Side-chain swaps in a helical minibinder against FliG

A binder at this site on the bacterial flagellar motor switch protein FliG faced a mixed chemical problem: a surface of aliphatic helix side chains and a glycine-containing loop, bordered by hydroxyl, amide and charged groups. Covering such a surface removes water from nonpolar carbon, which is favorable, but can also deprive polar groups of their partners.

Target sequence: MFEQNYTKAGGIETVVEILNRVDRSTEKNILEDLEQENQELVEEIRKRMFVFEDIVTLDDMAIQRVLREVESRDLAFALKGSTEEVKQRIMKNLSKRAAEMLNDELAYMGPVRLRDVEQAQQKIVAIIRRLEEAGEIIISRGGEDALVI

Starting binder, 78 residues: PSPEERRKARRKARLEHAIFEALARLLDVWQKTEAKKRAGAGYSPAEMAEDERIFRLLDADLERALQRFEREMAEMAQ

Folding the sequences together gives this model.
């Protein structure tokens, strides 16, 4: 982080790290100002700030709220390309019947294009960001909402 | 909104602008270094060392802006 070689590691990752340390309204305001100077760069920054795999950091209530907005096809494509950790986190927040149906769909799908997986994941990330902007979910960056036992 | 709420919003906006300006400078330098790497020609070790020095200065400025933001936001919450 502080000792990284910027010419090799890239300044964009430093920007992402800093933006993750501010509250969401501040992040939005800064990104909007940056977008006026370089829209393409800001799109790249946004892509790096919350990736689909970060869904595991949401609490169960937030995941359940997100899942109410997600189409089953998009969920299936998104999970086809995800880690087992992500799959288990999602399945935990579905009813037994819904989880069984999703597992059956994943088993049935066969090979899929990476582009379709990424598109579905991006749709779910967009839903997460929209719900946070609306105040319906909270995205935790450092476990402030987590209990240590 | 109350006068107090408007004062806090303006203070926050000024802090946000300071962070924005530090980020914009860092990103501008970063984009220029990426263009040099992509071109391949003339990006010497000496030029890379100078760009690295500039990045360290900009990173320090950005960290100071963020620390000020964090401190003043905490003060406003009290």
């Amino acid at each position: 982080m502080f000792e990284q070689n910027y010419t090799k590691a890239g300044g964009i990752e430093t920007v992402v790290e800093i933006l993750n340390r501010v509250d969401r309204s501040t992040e939005k305001n800064i990104l909007e100002d940056l977008e006026q100077e370089n829209q393409e760069l800001v799109e790249e920054i946004r892509k790096r700030m919350f990736v689909f795999e970060d869904i595991v950091t949401l609490d169960d209530m937030a995941i359940q709220r997100v899942l109410r907005e997600v189409e089953s096809r998009d969920l299936a494509f998104a999970l086809k390309g995800s880690t087992e950790e992500v799959k288990q986190r999602i399945m935990k927040n579905l009813s037994k019947r819904a989880a069984e149906m999703l597992n059956d769909e994943l088993a049935y799908m066969g090979p899929v294009r990476l582009r379709d997986v990424e598109q579905a994941q991006q749709k779910i990330v967009a839903i997460i960001r929209r719900l946070e902007e609306a105040g319906e979910i909270i995205i935790s960056r450092g476990g402030e909402d987590a209990l240590v036992i | 909104p109350s006068p107090e709420e408007r004062r806090k919003a303006r203070r926050k906006a000024r802090l946000e602008h300071a962070i924005f300006e530090a980020l914009a400078r860092l990103l501008d330098v970063w984009q220029k270094t990426e263009a040099k790497k992509r071109a391949g020609a003339g990006y010497s070790p000496a030029e890379m060392a100078e760009d690295e020095r500039i990045f360290r200065l900009l990173d320090a400025d950005l960290e100071r802006a963020l620390q000020r933001f964090e401190r003043e936001m905490a003060e406003m919450a009290q």

All structures and outcomes here were predicted by computation, and none was measured. In the starting model, binder helix 1 ran from target Asp23 and Ser25 across a hydrophobic patch around Val15, Leu34 and Leu41, while helix 2 lay along target Tyr6, Ile18 and Arg21. Each variant carried one swap in the binder and was compared with the parent, meaning the best design up to that point.

1. L27Q, in helix 1, was predicted to be severely damaging. Binder Leu27 had nestled among target Val15, Leu34, Leu41 and Ile45, whereas the glutamine variant could not be placed on the target with confidence. An amide probably found no hydrogen-bond partners in this hydrocarbon patch to replace the water it would lose.

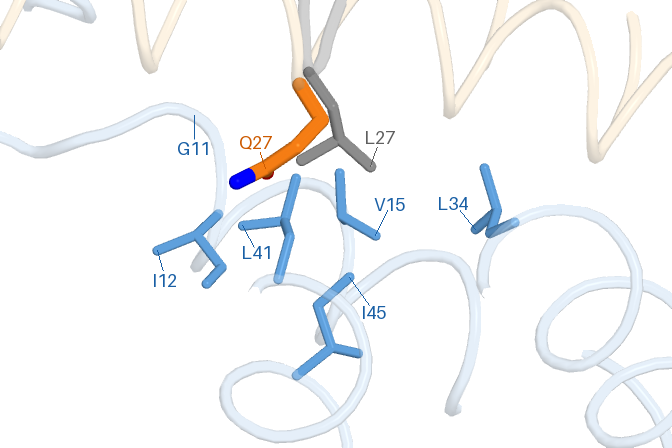
L27Q, laid onto the parent's pose, with the old side chain in gray, the new one in orange and target residues, including Val15, Leu34, Leu41 and Ile45, in blue. Only one of the repeated predictions is pictured each time, with dashes for its possible hydrogen bonds; the text follows the consensus of the predictions, so the two can differ.

2. The charge reversal K12E was also predicted to be highly damaging. In the parent, Lys12 of helix 1 formed a salt bridge with target Asp23 and a hydrogen bond to Ser25. No reliable complex emerged with glutamate, which would have replaced an attraction to Asp23 with a likely repulsion.

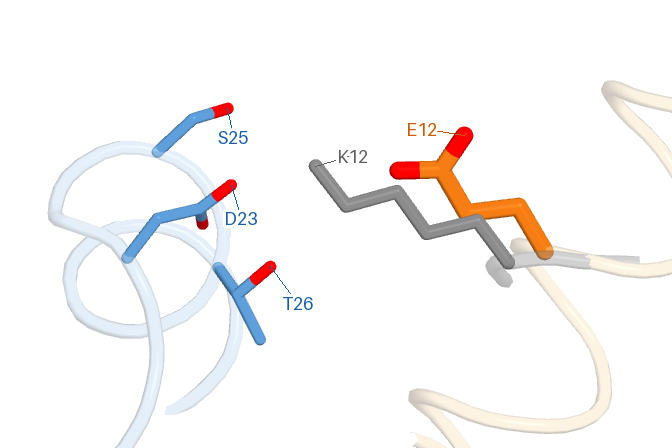
K12E beside target Asp23, Ser25 and Thr26.

3. In helix 2, L66W was predicted to be damaging. Binder Leu66 had rested against target Ile18 and Arg21, and with tryptophan the binding arrangement became uncertain. The swap kept the position hydrophobic, so the bulk or shape of the indole may have been at fault.

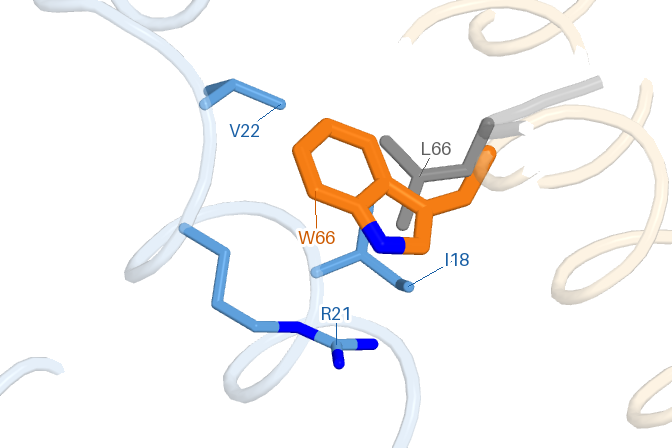
L66W with target Ile18, Arg21 and Val22.

4. The prediction for W30Q was that it would be damaging. Binder Trp30, in helix 1, had covered target Gly11, Ile12 and Leu41, but the variant had no dependable placement. Glycine leaves the backbone exposed to a broad, flat ring, and a narrow, polar glutamine presumably could not supply the same cover.

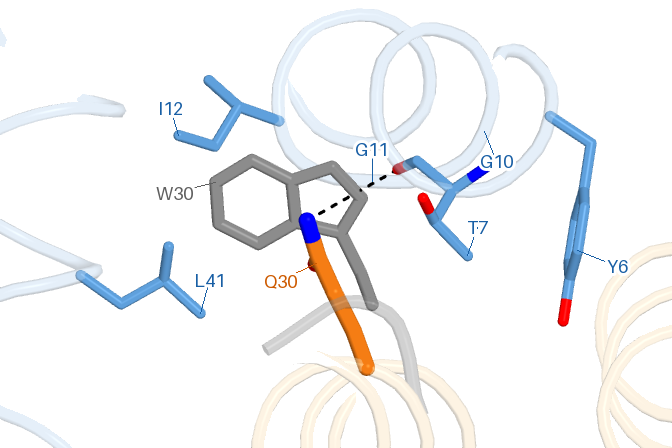
W30Q near target Gly10, Gly11, Ile12 and Leu41.

5. E70R reversed a charge in helix 2 and was predicted to be damaging. The parent's Glu70 formed a salt bridge with target Arg21, while the variant's position on the target was left in doubt. Bringing one arginine up to another offered a plausible electrostatic explanation.

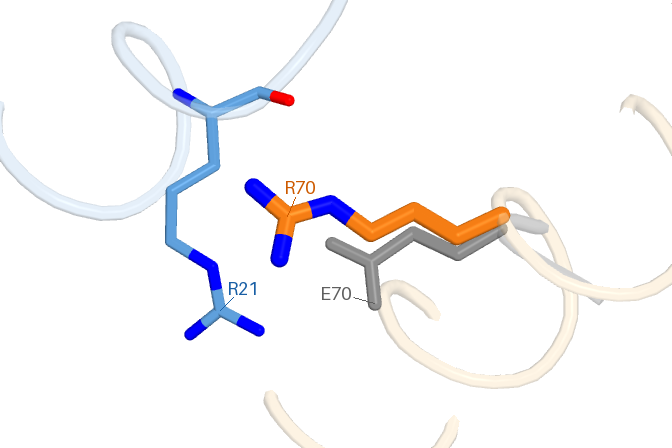
E70R, superimposed on the parent's pose, with target Arg21.

6. A strongly damaging effect was predicted for E16H. Binder Glu16, in helix 1, had lain against target Thr26 and Asn29 and hydrogen-bonded to both. Histidine yielded no trustworthy model of the complex, perhaps because its rigid ring could not match the reach and hydrogen-bond geometry of a carboxylate on a flexible chain.

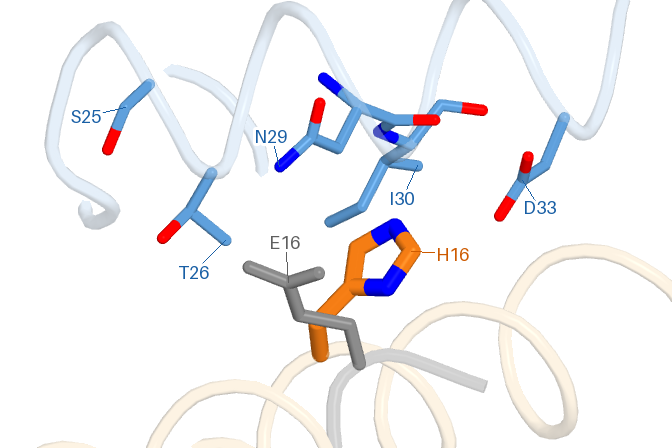
E16H among target Ser25, Thr26, Asn29, Ile30 and Asp33.

7. L66F was predicted to be advantageous and was carried forward. Binder Phe66 kept the leucine's contacts with target Ile18 and Arg21 and also reached Val22. Elsewhere, binder Phe55 came against target Gly11, and binder Asp59 gained a hydrogen bond to target Thr14. Taken with L66W, this suggested room for a phenyl ring but not for the larger indole, with the improved fit perhaps helping to seat helix 2.

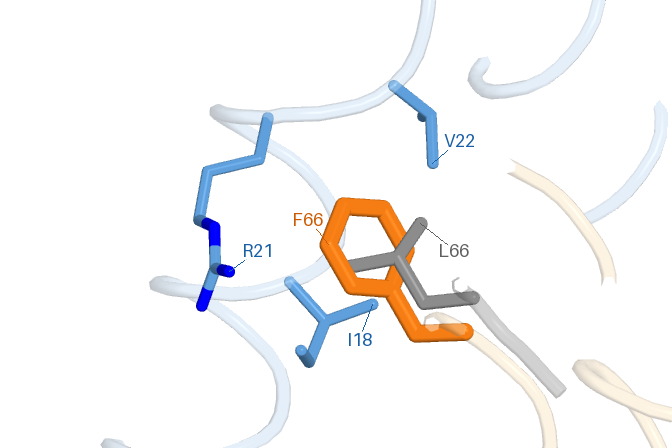
L66F against target Ile18, Arg21 and Val22.

8. Made in the new parent, L62H was predicted to be damaging. Binder Leu62, in helix 2, had contacted target Ile18, and histidine touched Thr14 as well. However, binder Asp59 lost its hydrogen bond to target Thr14, and binder Gln31 parted from target Leu41. A polar ring at this largely nonpolar position may have disturbed the surrounding interface by more than its added contact was worth.

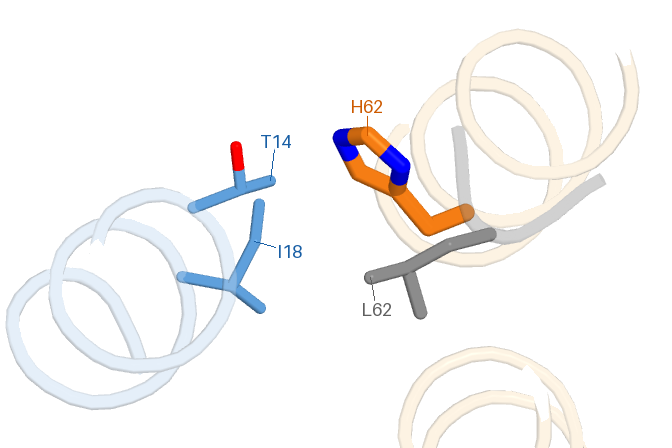
L62H next to target Thr14 and Ile18.

9. R56Y was predicted to be tolerated, with essentially no change, and the parent was retained. Neither arginine nor tyrosine at this helix 2 position made a persistent contact with the target, which probably explained why so large a change in chemistry mattered so little.

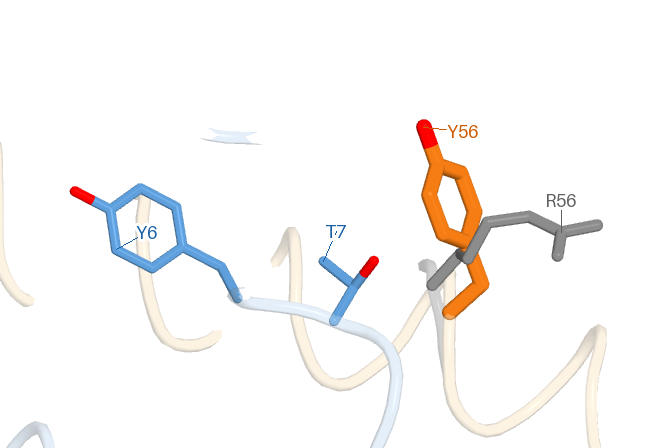
R56Y, shown with target Tyr6 and Thr7.

10. Shortening a helix 2 side chain with D59S was predicted to be damaging. Binder Asp59 had sat against target Thr14 and hydrogen-bonded to it, whereas serine only grazed that residue. Although serine can form hydrogen bonds, its hydroxyl apparently lay too close to the binder backbone to stand in for the carboxylate.

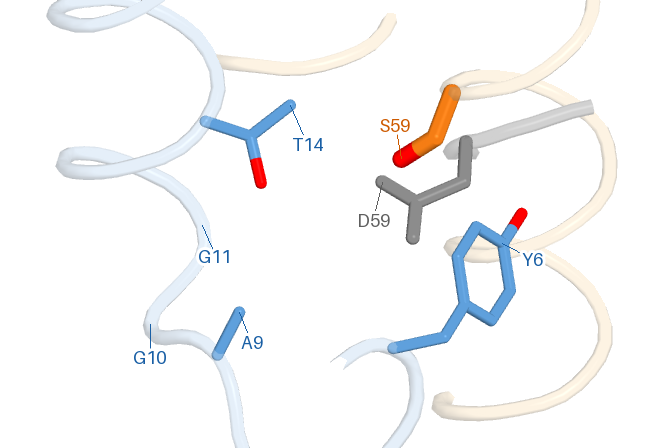
D59S with target Tyr6, Gly11 and Thr14.

11. E63I, also in helix 2, was predicted to be advantageous, and this variant became the parent. Binder Glu63 had formed a salt bridge with target Arg21; isoleucine leaned on target Tyr6 instead. The gain came despite lost packing between binder Glu16, Phe20 and Leu26 and target Asn29, Glu37 and Thr14, respectively. Ion pairs near solvent often contribute little, so a nonpolar contact with the target's N-terminal segment may have been the better use of this position.

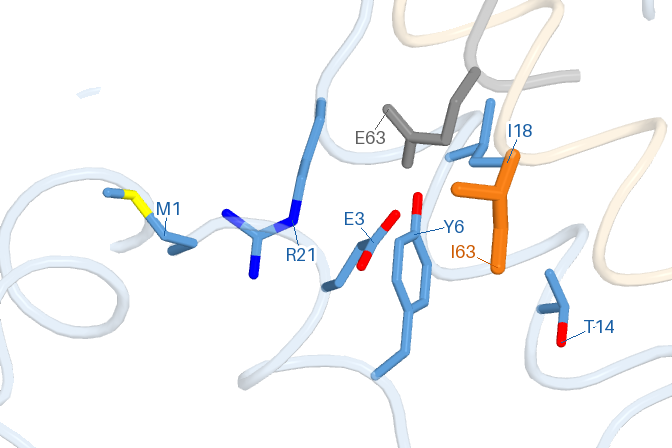
E63I amid target Tyr6, Thr14, Ile18 and Arg21.

12. Enlarging the same residue with I63F was predicted to be tolerated but neutral, so isoleucine stayed. Where binder Ile63 had pressed against target Tyr6, phenylalanine made only glancing contact with Phe2 and Tyr6. The position seemed to accept either hydrophobic shape, with no reward for extra bulk.

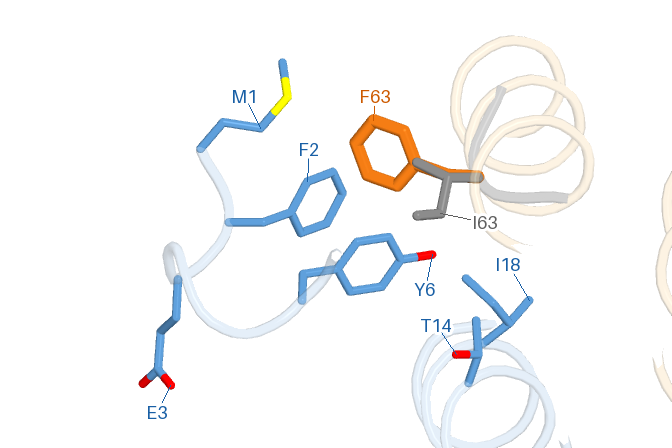
I63F near target Phe2, Tyr6, Thr14 and Ile18.

13. Back in helix 1, L27F was predicted to be severely damaging. The parent's Leu27 was surrounded by target Ile12, Val15, Leu34, Leu41 and Ile45, and phenylalanine left the complex without a convincing arrangement. Together with L27Q, this implied a pocket that selected for shape as well as nonpolar character and was probably too tight for a ring.

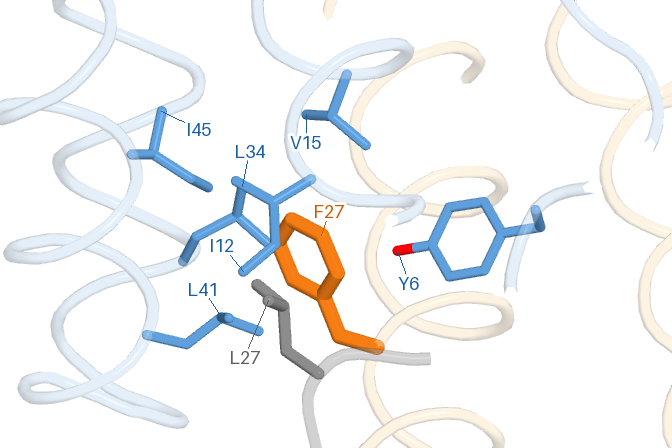
L27F among target Ile12, Val15, Leu34, Leu41 and Ile45.

14. For D59Y, the predicted effect was very damaging. The hydrogen bond from binder Asp59 to target Thr14 had no identifiable replacement, since the variant could not be positioned reliably. Serine had seemed too short here, and tyrosine was probably too large to put its hydroxyl in the carboxylate's place. Both swaps also removed a negative charge, so size may not have been the only cause.

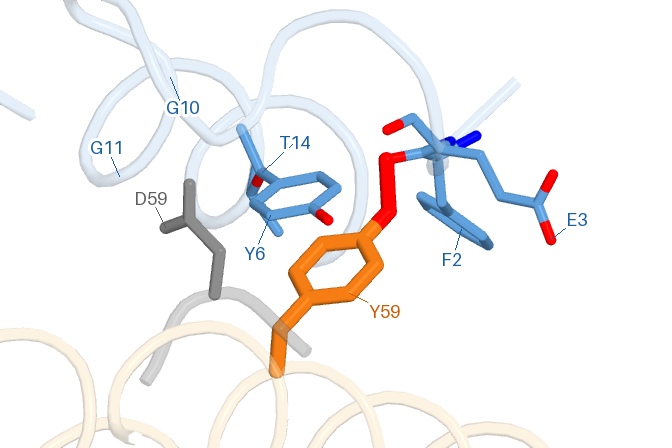
D59Y alongside target Phe2, Tyr6, Gly10, Gly11 and Thr14.

15. F20W, an aromatic exchange in helix 1, was predicted to be highly damaging. Binder Phe20 had lain against target Asp33 and Leu34, and tryptophan kept these neighbors while adding Ile30. The contacts did not explain the penalty, though they showed that touching more of the target need not improve a design.

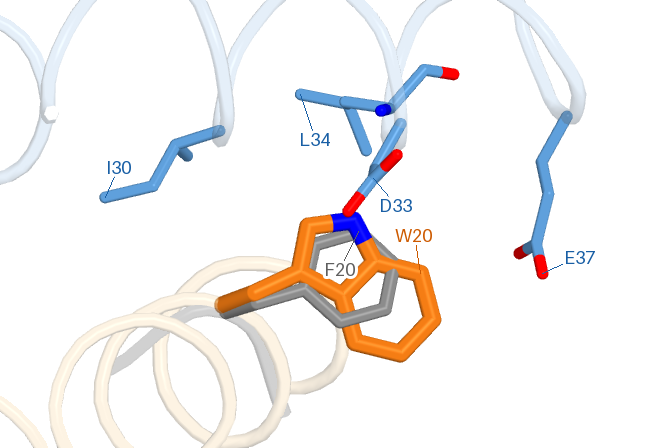
F20W with target Ile30, Asp33, Leu34 and Glu37.

16. Removing a helix 2 ring with F66M was predicted to be strongly damaging. Methionine preserved the contacts of binder Phe66 with target Ile18, Arg21 and Val22 but lost the one with Phe2. Binder Leu62 also drew away from target Thr14 and Val15, as did binder Phe69 from target Val22. With leucine and tryptophan also less favored, a rigid ring of moderate size appeared best able to hold this stretch of helix against the target.

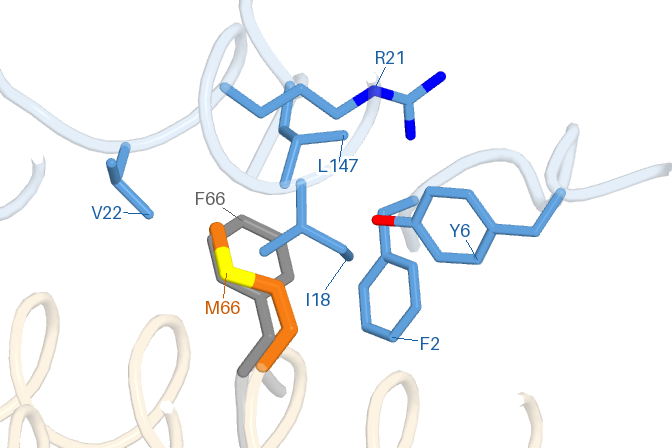
F66M beside target Phe2, Ile18, Arg21 and Val22.

17. F55L, in helix 2, was predicted to be advantageous and was kept. Binder Phe55 had rested on target Gly11, whereas leucine merely brushed Ala9; farther along the helix, binder Ile63 gained a contact with target Phe2. The benefit may therefore have been indirect, with a smaller side chain letting the target's N-terminal segment settle against the binder.

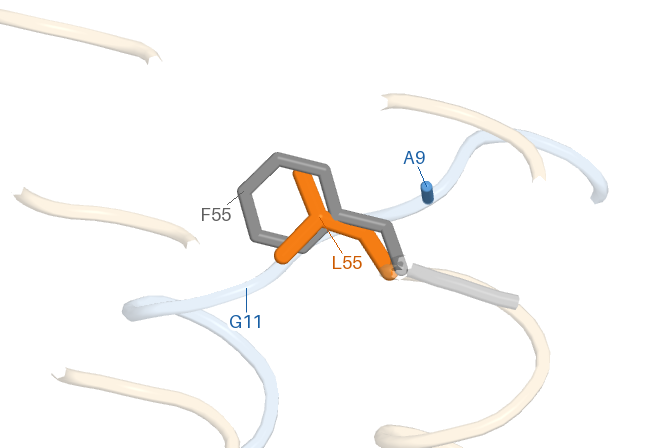
F55L next to target Ala9 and Gly11.

The best design overall combined L66F, E63I and F55L. It ranked far above the starting binder in the predictions, and its interface was modelled with confidence.

Final binder sequence: PSPEERRKARRKARLEHAIFEALARLLDVWQKTEAKKRAGAGYSPAEMAEDERILRLLDADLIRAFQRFEREMAEMAQ

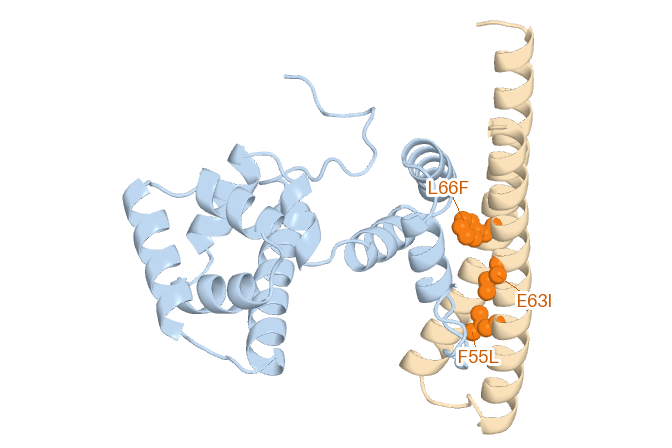
The whole final complex, with the target in pale blue, the binder in pale orange and the side chains changed by F55L, E63I and L66F as orange spheres.

On binder helix 1, the predictions favored closely fitted hydrophobic residues: Leu27 in the pocket formed by target Ile12, Val15, Leu34 and Leu41, Trp30 over target Gly11, and Phe20 beside target Asp33 and Leu34. They also favored polar partners at the edge, with a positive Lys12 facing target Asp23 and the Glu16 carboxylate hydrogen-bonded to target Thr26 and Asn29. Binder Ile19, Leu23, Leu26, Gln31 and, on helix 2, Phe69 also lined the interface but were not varied.

On binder helix 2, the preferred residues were Phe66 against target Phe2, Ile18, Arg21 and Val22, a nonpolar Leu62 on target Ile18, and Asp59 paired with target Thr14. Binder position 63 did better with a hydrophobic side chain than with glutamate, and position 55 with leucine than with phenylalanine. Glutamate was preferred to arginine at binder position 70, although its starting salt bridge was not among the final contacts. The changes to avoid, according to the predictions, were polar side chains at binder positions 27, 30 and 62, reversed charges at 12 and 70, loss of the carboxylates at 16 and 59, a flexible chain in place of the ring at 66, and extra bulk at 20, 27, 59 or 66.